# A minibinder against a Bacillota acyltransferase

The starting design is a helical minibinder of 92 residues that lies across loops and strands of an acyltransferase from Bacillota. Every structure here is a computer prediction, and every outcome is calculated from the modelled interface rather than measured.

Target, possibly a single domain of the enzyme: MRKYVMYICGWIRLLKEVLWGLGKLKLQGIKYYLGKNVKIWIHDGGKVNLGVKTWLSDNCFLEVAGGKIVLGYNNFFNANCRITAMEQIEVGDNNLFGPNVVVVDHDHNYRDTDMLICKQGFQKEAVRIGSNCWICANVVITRGAQIEDGIVVAANSVVKGKLQQPGLYAGSPAKLVRREDK

Starting design: MSIEELERYFGGTAQDYRRFAQFMLWFVADDPPENEEERRRTEEMIRLAEEIIRLVDLPDDDPEEARERRRQRLPYQYRAWQVFRRRYGKRN

Predicted complex (target, then binder):
Amino acid sequence: MRKYVMYICGWIRLLKEVLWGLGKLKLQGIKYYLGKNVKIWIHDGGKVNLGVKTWLSDNCFLEVAGGKIVLGYNNFFNANCRITAMEQIEVGDNNLFGPNVVVVDHDHNYRDTDMLICKQGFQKEAVRIGSNCWICANVVITRGAQIEDGIVVAANSVVKGKLQQPGLYAGSPAKLVRREDK
Amino acid sequence: MSIEELERYFGGTAQDYRRFAQFMLWFVADDPPENEEERRRTEEMIRLAEEIIRLVDLPDDDPEEARERRRQRLPYQYRAWQVFRRRYGKRN
């Protein structure tokens, strides 16, 4: 009975978000889980596509402002993850995200010293995360990041640029620590 | 991976591991195996998820017990990810 209650509660929360989204949130099936306080905020013509078997744990936050978030099949997000897009954030299939992971595809412009940072607009660059990755706790994935399949990013790392070789990456910026053998 | 490498590179609380184990049980509940190999991998995922939950639910009234519990469950988490990846990593 507890298993069925948890499953039903997750579906009820997801259905409420779909109705509220009025076609801006797209689902590809019926099996989803949303924990407590999950928010999906869609502004300025943005869109969110969730693949089947997406699990968003408590306090996860997905926000799009004019851009697009696309999650593939079977992605698990632990508690307090945040994905905020102004351009595009694409995530493949079968990924595990630890708690407190942040994914952003934009930064405030700050180079004009005669203007307040909040008024300088944004630099945007799409983010792509492949399939079968494990993004560990407290990782920050920044604009323009490209993470290929089969990559593990160690806790507390910052991903900038491209991670192409399957293996374990760590640090700020994250660098290859250990290759995956065939 | 050694226990030392797992401790060094993997974070999260006991409750975070419990949520991952719950996800695994939720995921396989509606995904019946189609052959003997899938059945064995599903059973292994269930055993790993249940052991993770058991270890998280043990009393840890002092910090050394909590650290030992963490060391005990990390290999199960890593093995669970390996089985999960193998079961589903080549579908796409």

Helix 2 of the binder presents an aromatic row, Phe20, Phe23, Phe26's larger cousin Trp26, and Phe27, to a target surface that includes Leu96, Phe76, Trp55 and Lys53. Binder Phe10, in a loop, and Trp81, on helix 4, converge on target Trp134 and Val152, while binder Tyr9 on helix 1 rests against target Ala154, Leu168 and Ala170. Salt bridges join binder Glu5, Asp30 and Arg85 to target Arg178, Lys31 and Glu180, respectively.

Each round makes substitutions in the reference, the best binder so far, and is judged against it.

## Round 1: F10W and F23K

Together, F10W and F23K are predicted to be very harmful, and the starting design remains the reference. Trp10 meets the same target residues as the phenylalanine did. Lys23 still lies against target Trp55 and Phe76 and adds hydrogen bonds to target Asn74 and the Lys53 backbone, but binder Phe20 loses touch with target Phe76. Placing a charge between aromatic rings may cost more than those bonds repay, although the larger ring at position 10 could also contribute.

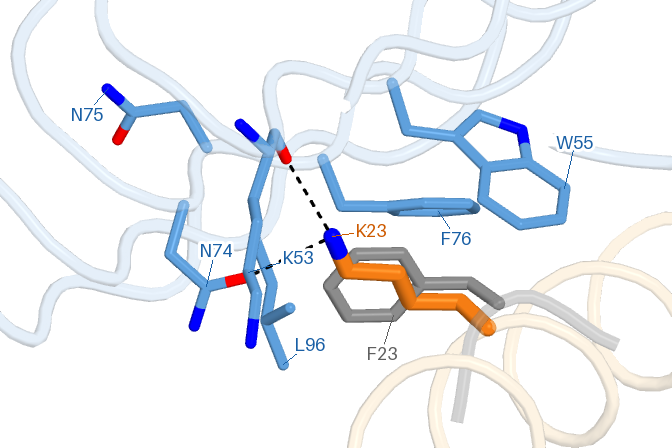
F23K beside target Lys53, Trp55, Asn74 and Phe76, with the old side chain gray, the new one orange and target residues blue. Here and below, any dashes link polar atoms that lie close in one sampled model; a bond that most other predictions lack is treated as absent in the text.

## Round 2: F10L and W81Y

The variant with F10L and W81Y outperforms the starting design in silico and becomes the reference. Leu10 keeps target Trp134 but gives up Cys136 and Val152. Tyr81 preserves the tryptophan's contacts with target Leu96, Trp134 and Val152 and gains a hydrogen bond to the backbone of target Asn132. That bond may offset the reduced packing, but neither substitution can be credited alone.

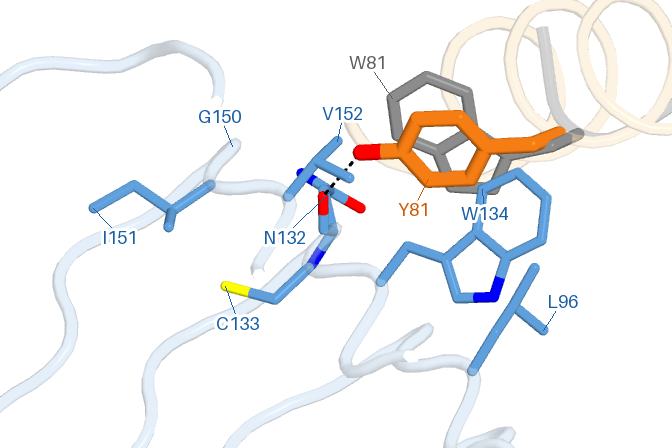
W81Y among target Leu96, Asn132, Trp134 and Val152.

## Round 3: L10Y, R19Q and Y81S

Combining L10Y, R19Q and Y81S is predicted to be harmful, so none is kept. Tyr10 extends to target Cys136, but Gln19 on helix 2 lacks the arginine's hydrogen bond to target Asn78. Ser81 retains only target Trp134, losing Leu96, Val152 and the bond to Asn132. These losses plausibly outweigh the gains, which include binder Gln22 reaching target Met6 and Tyr7.

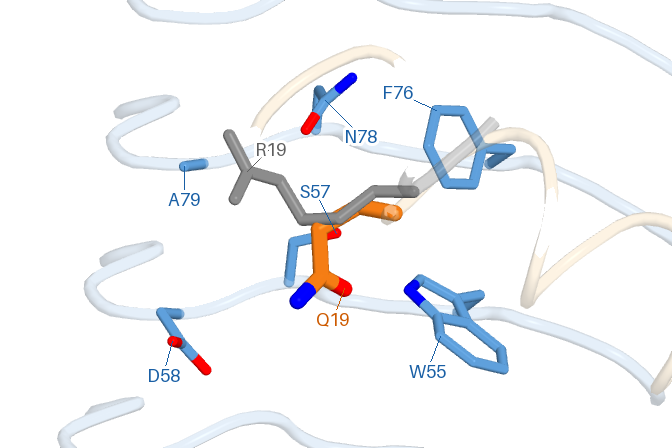
R19Q near target Trp55, Phe76 and Asn78.

## Round 4: Y78R

Y78R underperforms in silico, leaving the reference unchanged. Tyr78 on helix 4 only grazes target Trp134, and the arginine finds no lasting partner. Elsewhere, binder Tyr17 separates from target Trp134, and binder Tyr81 loses its bond to target Asn132. The ring at position 78 may therefore help to position other interface side chains.

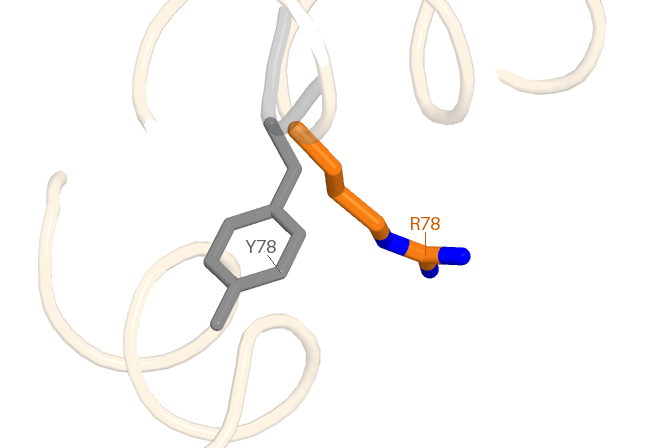
Y78R, with the old binder laid onto the new pose and no target residue near enough to draw.

## Round 5: F20M

F20M is predicted to be helpful and is carried forward. On helix 2, methionine touches target Phe76 and Leu96 just as phenylalanine does. The differences lie nearby: binder Phe23 now reaches target Leu96, and binder Tyr81 reaches target Cys133. A slimmer, flexible side chain may preserve the hydrophobic contact while letting its neighbours settle closer.

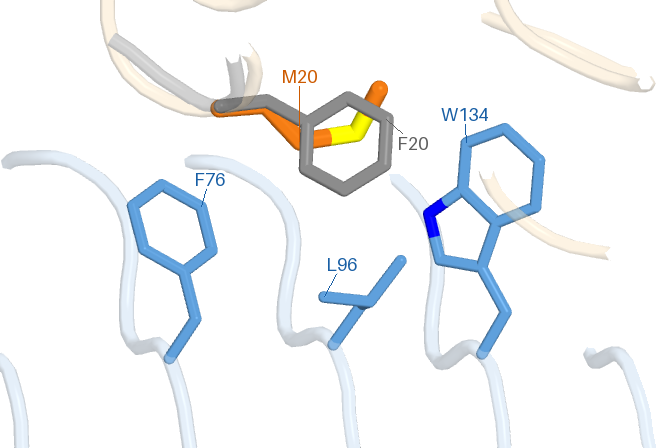
F20M beside target Phe76, Leu96 and Trp134.

## Round 6: R19T, W26F and Y81I

Taken together, R19T, W26F and Y81I are predicted to be harmless but bring no advantage, and the reference stands. Thr19 trades the bond to target Asn78 for contact with Trp55. Phe26 keeps target Trp55 but leaves Lys31, Tyr32, Tyr33 and Lys53 for Lys3 and Met6. Ile81 holds only target Leu96 and Trp134. New contacts, including a backbone hydrogen bond between binder Leu10 and target Ala137, may compensate.

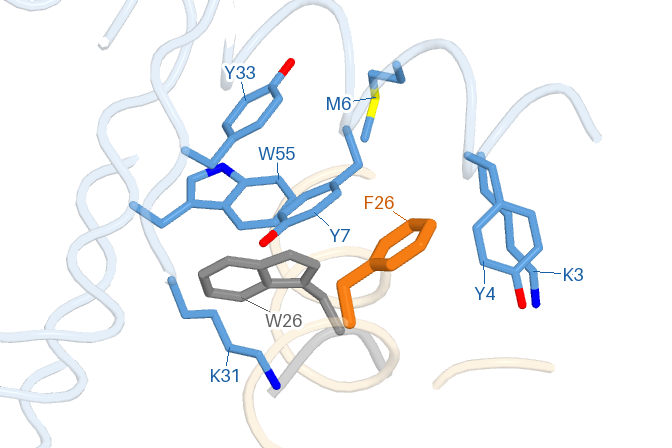
W26F among target Lys3, Met6, Lys31, Tyr33 and Trp55.

## Round 7: R85N

R85N performs on a par with the reference in silico and is not adopted. The shorter side chain on helix 4 still touches target Asn132 but forfeits Gly150 and the salt bridge to Glu180. That ion pair appears to add little, as is common when water competes for the charges.

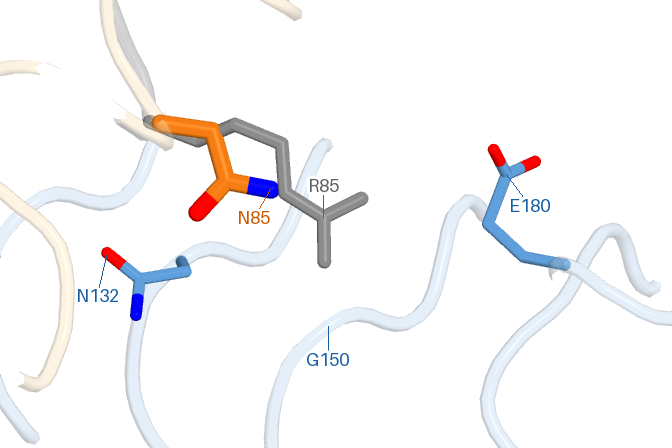
R85N near target Asn132, Gly150 and Glu180.

## Round 8: Y81L and N92R

With Y81L and N92R, the design underperforms in silico, and both are dropped. Leu81 keeps target Leu96 and Trp134 but loses Cys133, Val152 and the bond to Asn132. At the binder's C terminus, Asn92 merely brushes target Asp93, and Arg92 has no consistent partner. The missing ring is the likelier cause, although isoleucine at 81 is tolerated in round 6 alongside other changes.

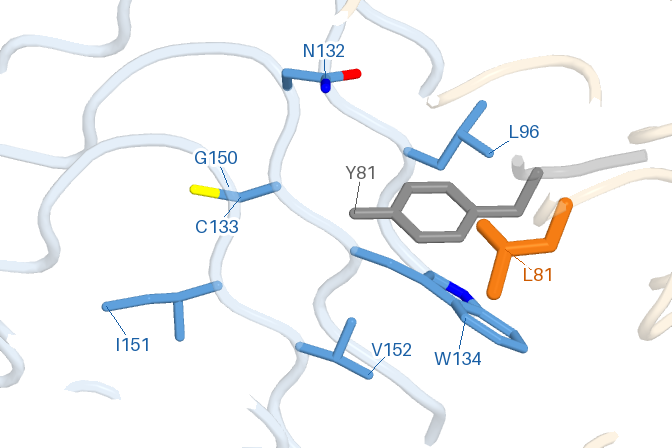
Y81L among target Leu96, Cys133, Trp134 and Val152.

## Round 9: M20R, D31N and R85M

M20R, D31N and R85M are jointly predicted to be severely harmful and are discarded. The variant cannot be placed reliably, so only the old contacts offer guidance. Arg20 would bring a charge to hydrophobic target Phe76 and Leu96, while loop residue Asn31 and helix residue Met85 cannot maintain the salt bridges to target Lys53 and Glu180. Since the latter bridge seems dispensable in round 7, suspicion falls on the other substitutions.

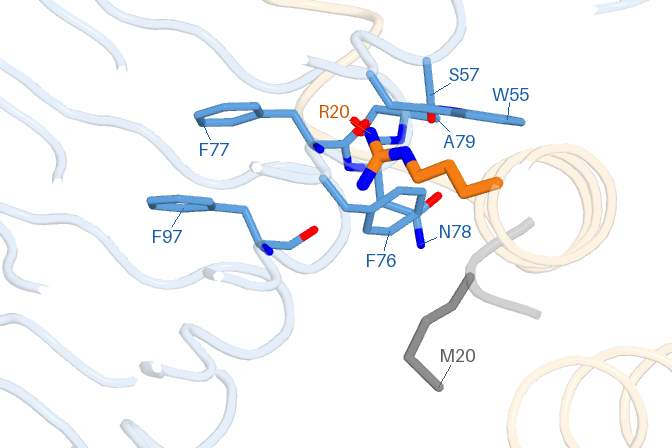
M20R, with the variant laid onto the earlier design's pose, near target Trp55, Phe76 and Asn78.

## Round 10: M1S

M1S is predicted to make no real difference, and the reference is retained. The binder's N-terminal methionine only skims target Leu168 and Arg178, so serine has little to lose by leaving them. Binder Arg91 gains contact with target Tyr73 and a salt bridge to Asp93, without evident benefit.

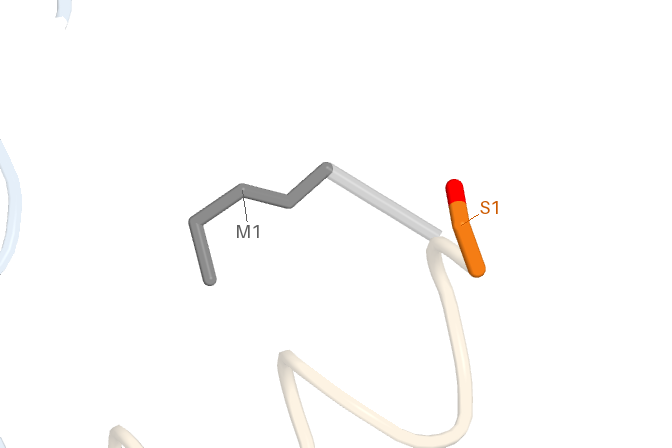
M1S, with the old binder laid onto the new pose and no target residue within drawing range.

## Round 11: D30P and Y81P

The D30P and Y81P variant underperforms by a wide margin in silico and is set aside. Pro30 loses the loop's salt bridge to target Lys31, and Pro81 lets go of the patch around target Trp134. The binder shifts, and its Glu5 parts from target Arg178. Proline lacks a backbone amide hydrogen, so it may distort helix 4 as well as removing the ring.

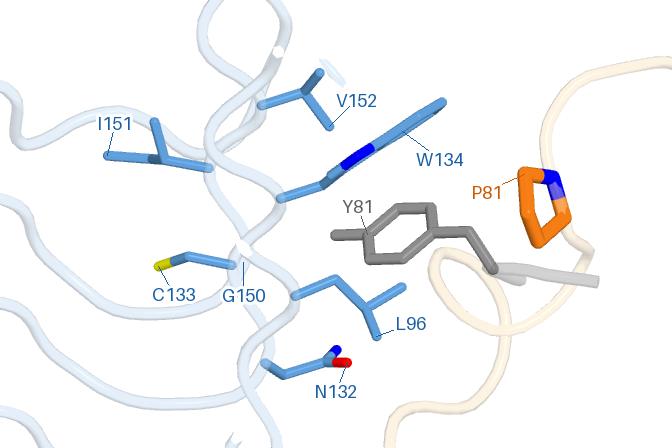
Y81P with target Leu96, Asn132, Trp134 and Val152.

## Round 12: L10F, M20R and D30L

The set L10F, M20R and D30L is predicted to be highly harmful, and the reference stays. No dependable arrangement of the complex emerges. Leu30 cannot form the aspartate's salt bridge to target Lys31, whereas Phe10 already fits beside target Trp134 in the starting design. Arg20 recurs from round 9, suggesting, without isolating the effect, that charge is unwelcome beside target Phe76 and Leu96.

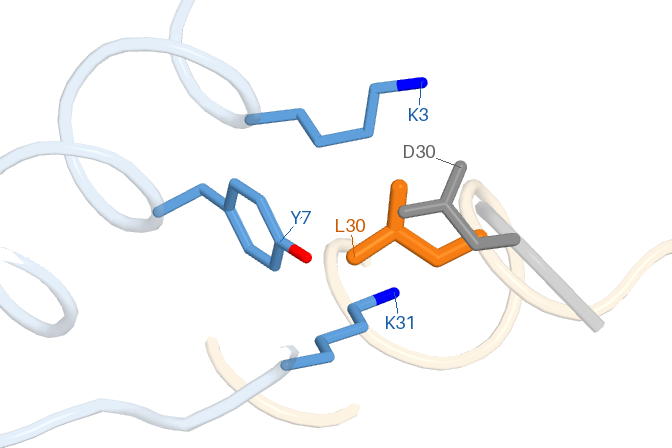
D30L, with the variant laid onto the earlier design's pose, near target Lys3, Tyr7 and Lys31.

## Round 13: Y81F

Y81F is predicted to be harmless, though no improvement, so tyrosine stays. Phenylalanine maintains the contacts with target Leu96, Cys133, Trp134 and Val152 but has no hydroxyl to bond with the Asn132 backbone. This clean comparison suggests that the hydrogen bond contributes little and that the ring's packing matters more.

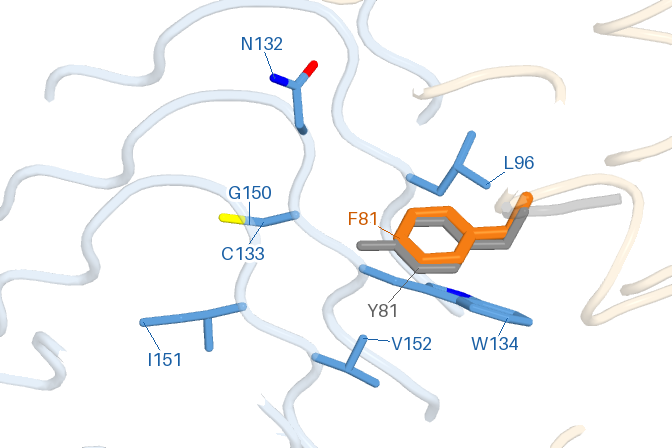
Y81F beside target Leu96, Asn132, Cys133, Trp134 and Val152.

## Round 14: L10F, F27L and Y81W

The design bearing L10F, F27L and Y81W outperforms the reference in silico and replaces it. Phe10 recovers target Cys136 and Val152. Trp81 covers the tyrosine's patch and leans against target Asn132 instead of hydrogen bonding to it. On helix 2, Leu27 keeps target Lys53 and Asn74 but loses a backbone hydrogen bond, while binder Phe23 gains target Asn75.

The changes at 10 and 81 reverse round 2. Either F27L supplies the benefit or the preferred pair depends on its surroundings, which now include Met20; the contacts do not settle this.

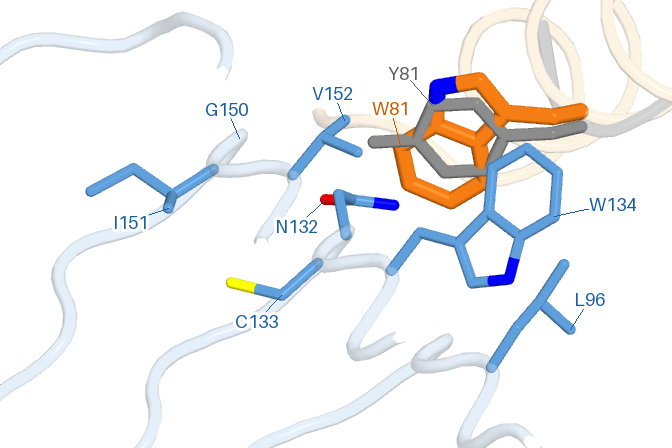
Y81W among target Leu96, Asn132, Cys133, Trp134 and Val152.

## Round 15: M20F, F23N and F84D

Introducing M20F, F23N and F84D is predicted to be very harmful, and none is retained. The binder's placement is too uncertain to assign contacts. In the reference, Phe23 spans target Trp55, Phe76 and Leu96, and Phe84 on helix 4 covers target Asn94 and Leu96. Small polar replacements probably strip away this hydrophobic cover, while M20F undoes the helpful substitution of round 5.

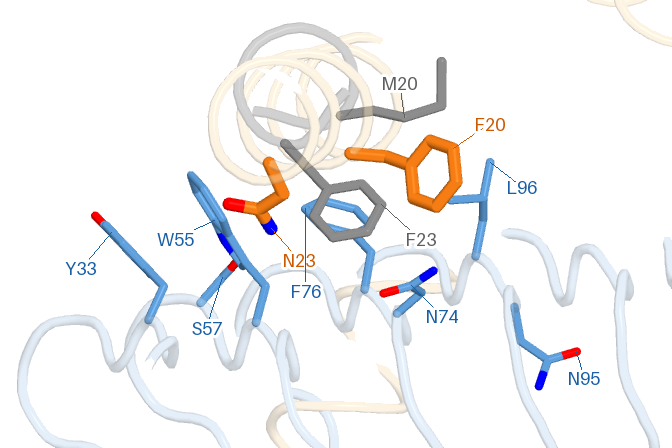
F23N and M20F, with the variant laid onto the earlier design's pose, near target Trp55, Phe76 and Leu96.

## Round 16: F10Y and Y17F

The pair F10Y and Y17F greatly underperforms in silico and is not kept. In the reference, loop residue Phe10 and helix 2 residue Tyr17 both touch target Trp134; the variant yields no trustworthy model. The added hydroxyl may be poorly accommodated, or the removed one may support the binder's fold. Because Tyr10 does reach target Trp134 and Cys136 in round 3, the size of the effect remains unexplained.

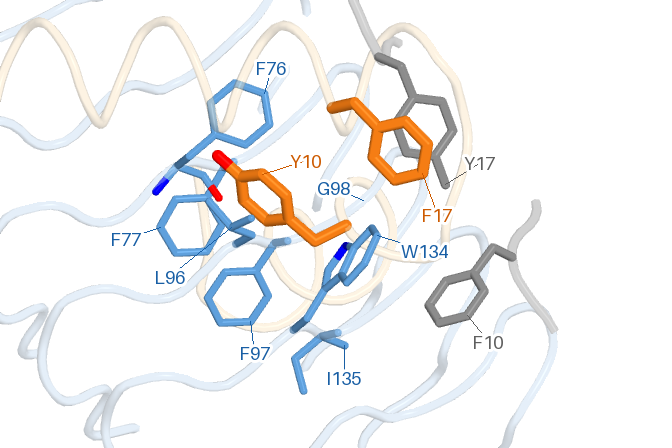
F10Y and Y17F, with the variant laid onto the earlier design's pose, near target Phe76, Leu96 and Trp134.

## The final design and what the target favors

The best design overall is that of round 14: MSIEELERYFGGTAQDYRRMAQFMLWLVADDPPENEEERRRTEEMIRLAEEIIRLVDLPDDDPEEARERRRQRLPYQYRAWQVFRRRYGKRN

It differs from the start only by F20M and F27L, yet far outperforms it in silico, and its interface is predicted with confidence.

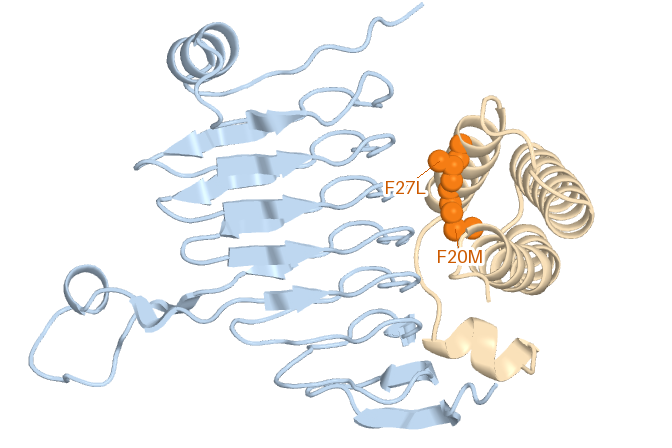
The final complex, with the target pale blue, the binder pale orange and the side chains that differ from the start as orange spheres.

The predictions favor hydrophobic cover over target Trp55, Phe76, Leu96 and Trp134. On binder helix 2, that means flexible methionine at 20 and phenylalanine at 23, with leucine sufficient at 27. Position 81 is most consistently served by an aromatic ring, with no need for a hydroxyl, while position 10 accepts phenylalanine or leucine depending on context. Binder Tyr9, Tyr17, Trp26 and Phe84 extend the interface, though none is tested alone, and Tyr78 is worth keeping despite its marginal contact.

Extra polar contacts do not by themselves improve predicted binding, and the salt bridge from binder Arg85 appears optional. Judging from combined substitutions, the predictions disfavor positive charge at 20 or 23, small polar side chains at 23, 81 or 84, prolines at 30 and 81, and tyrosine at 10 paired with phenylalanine at 17.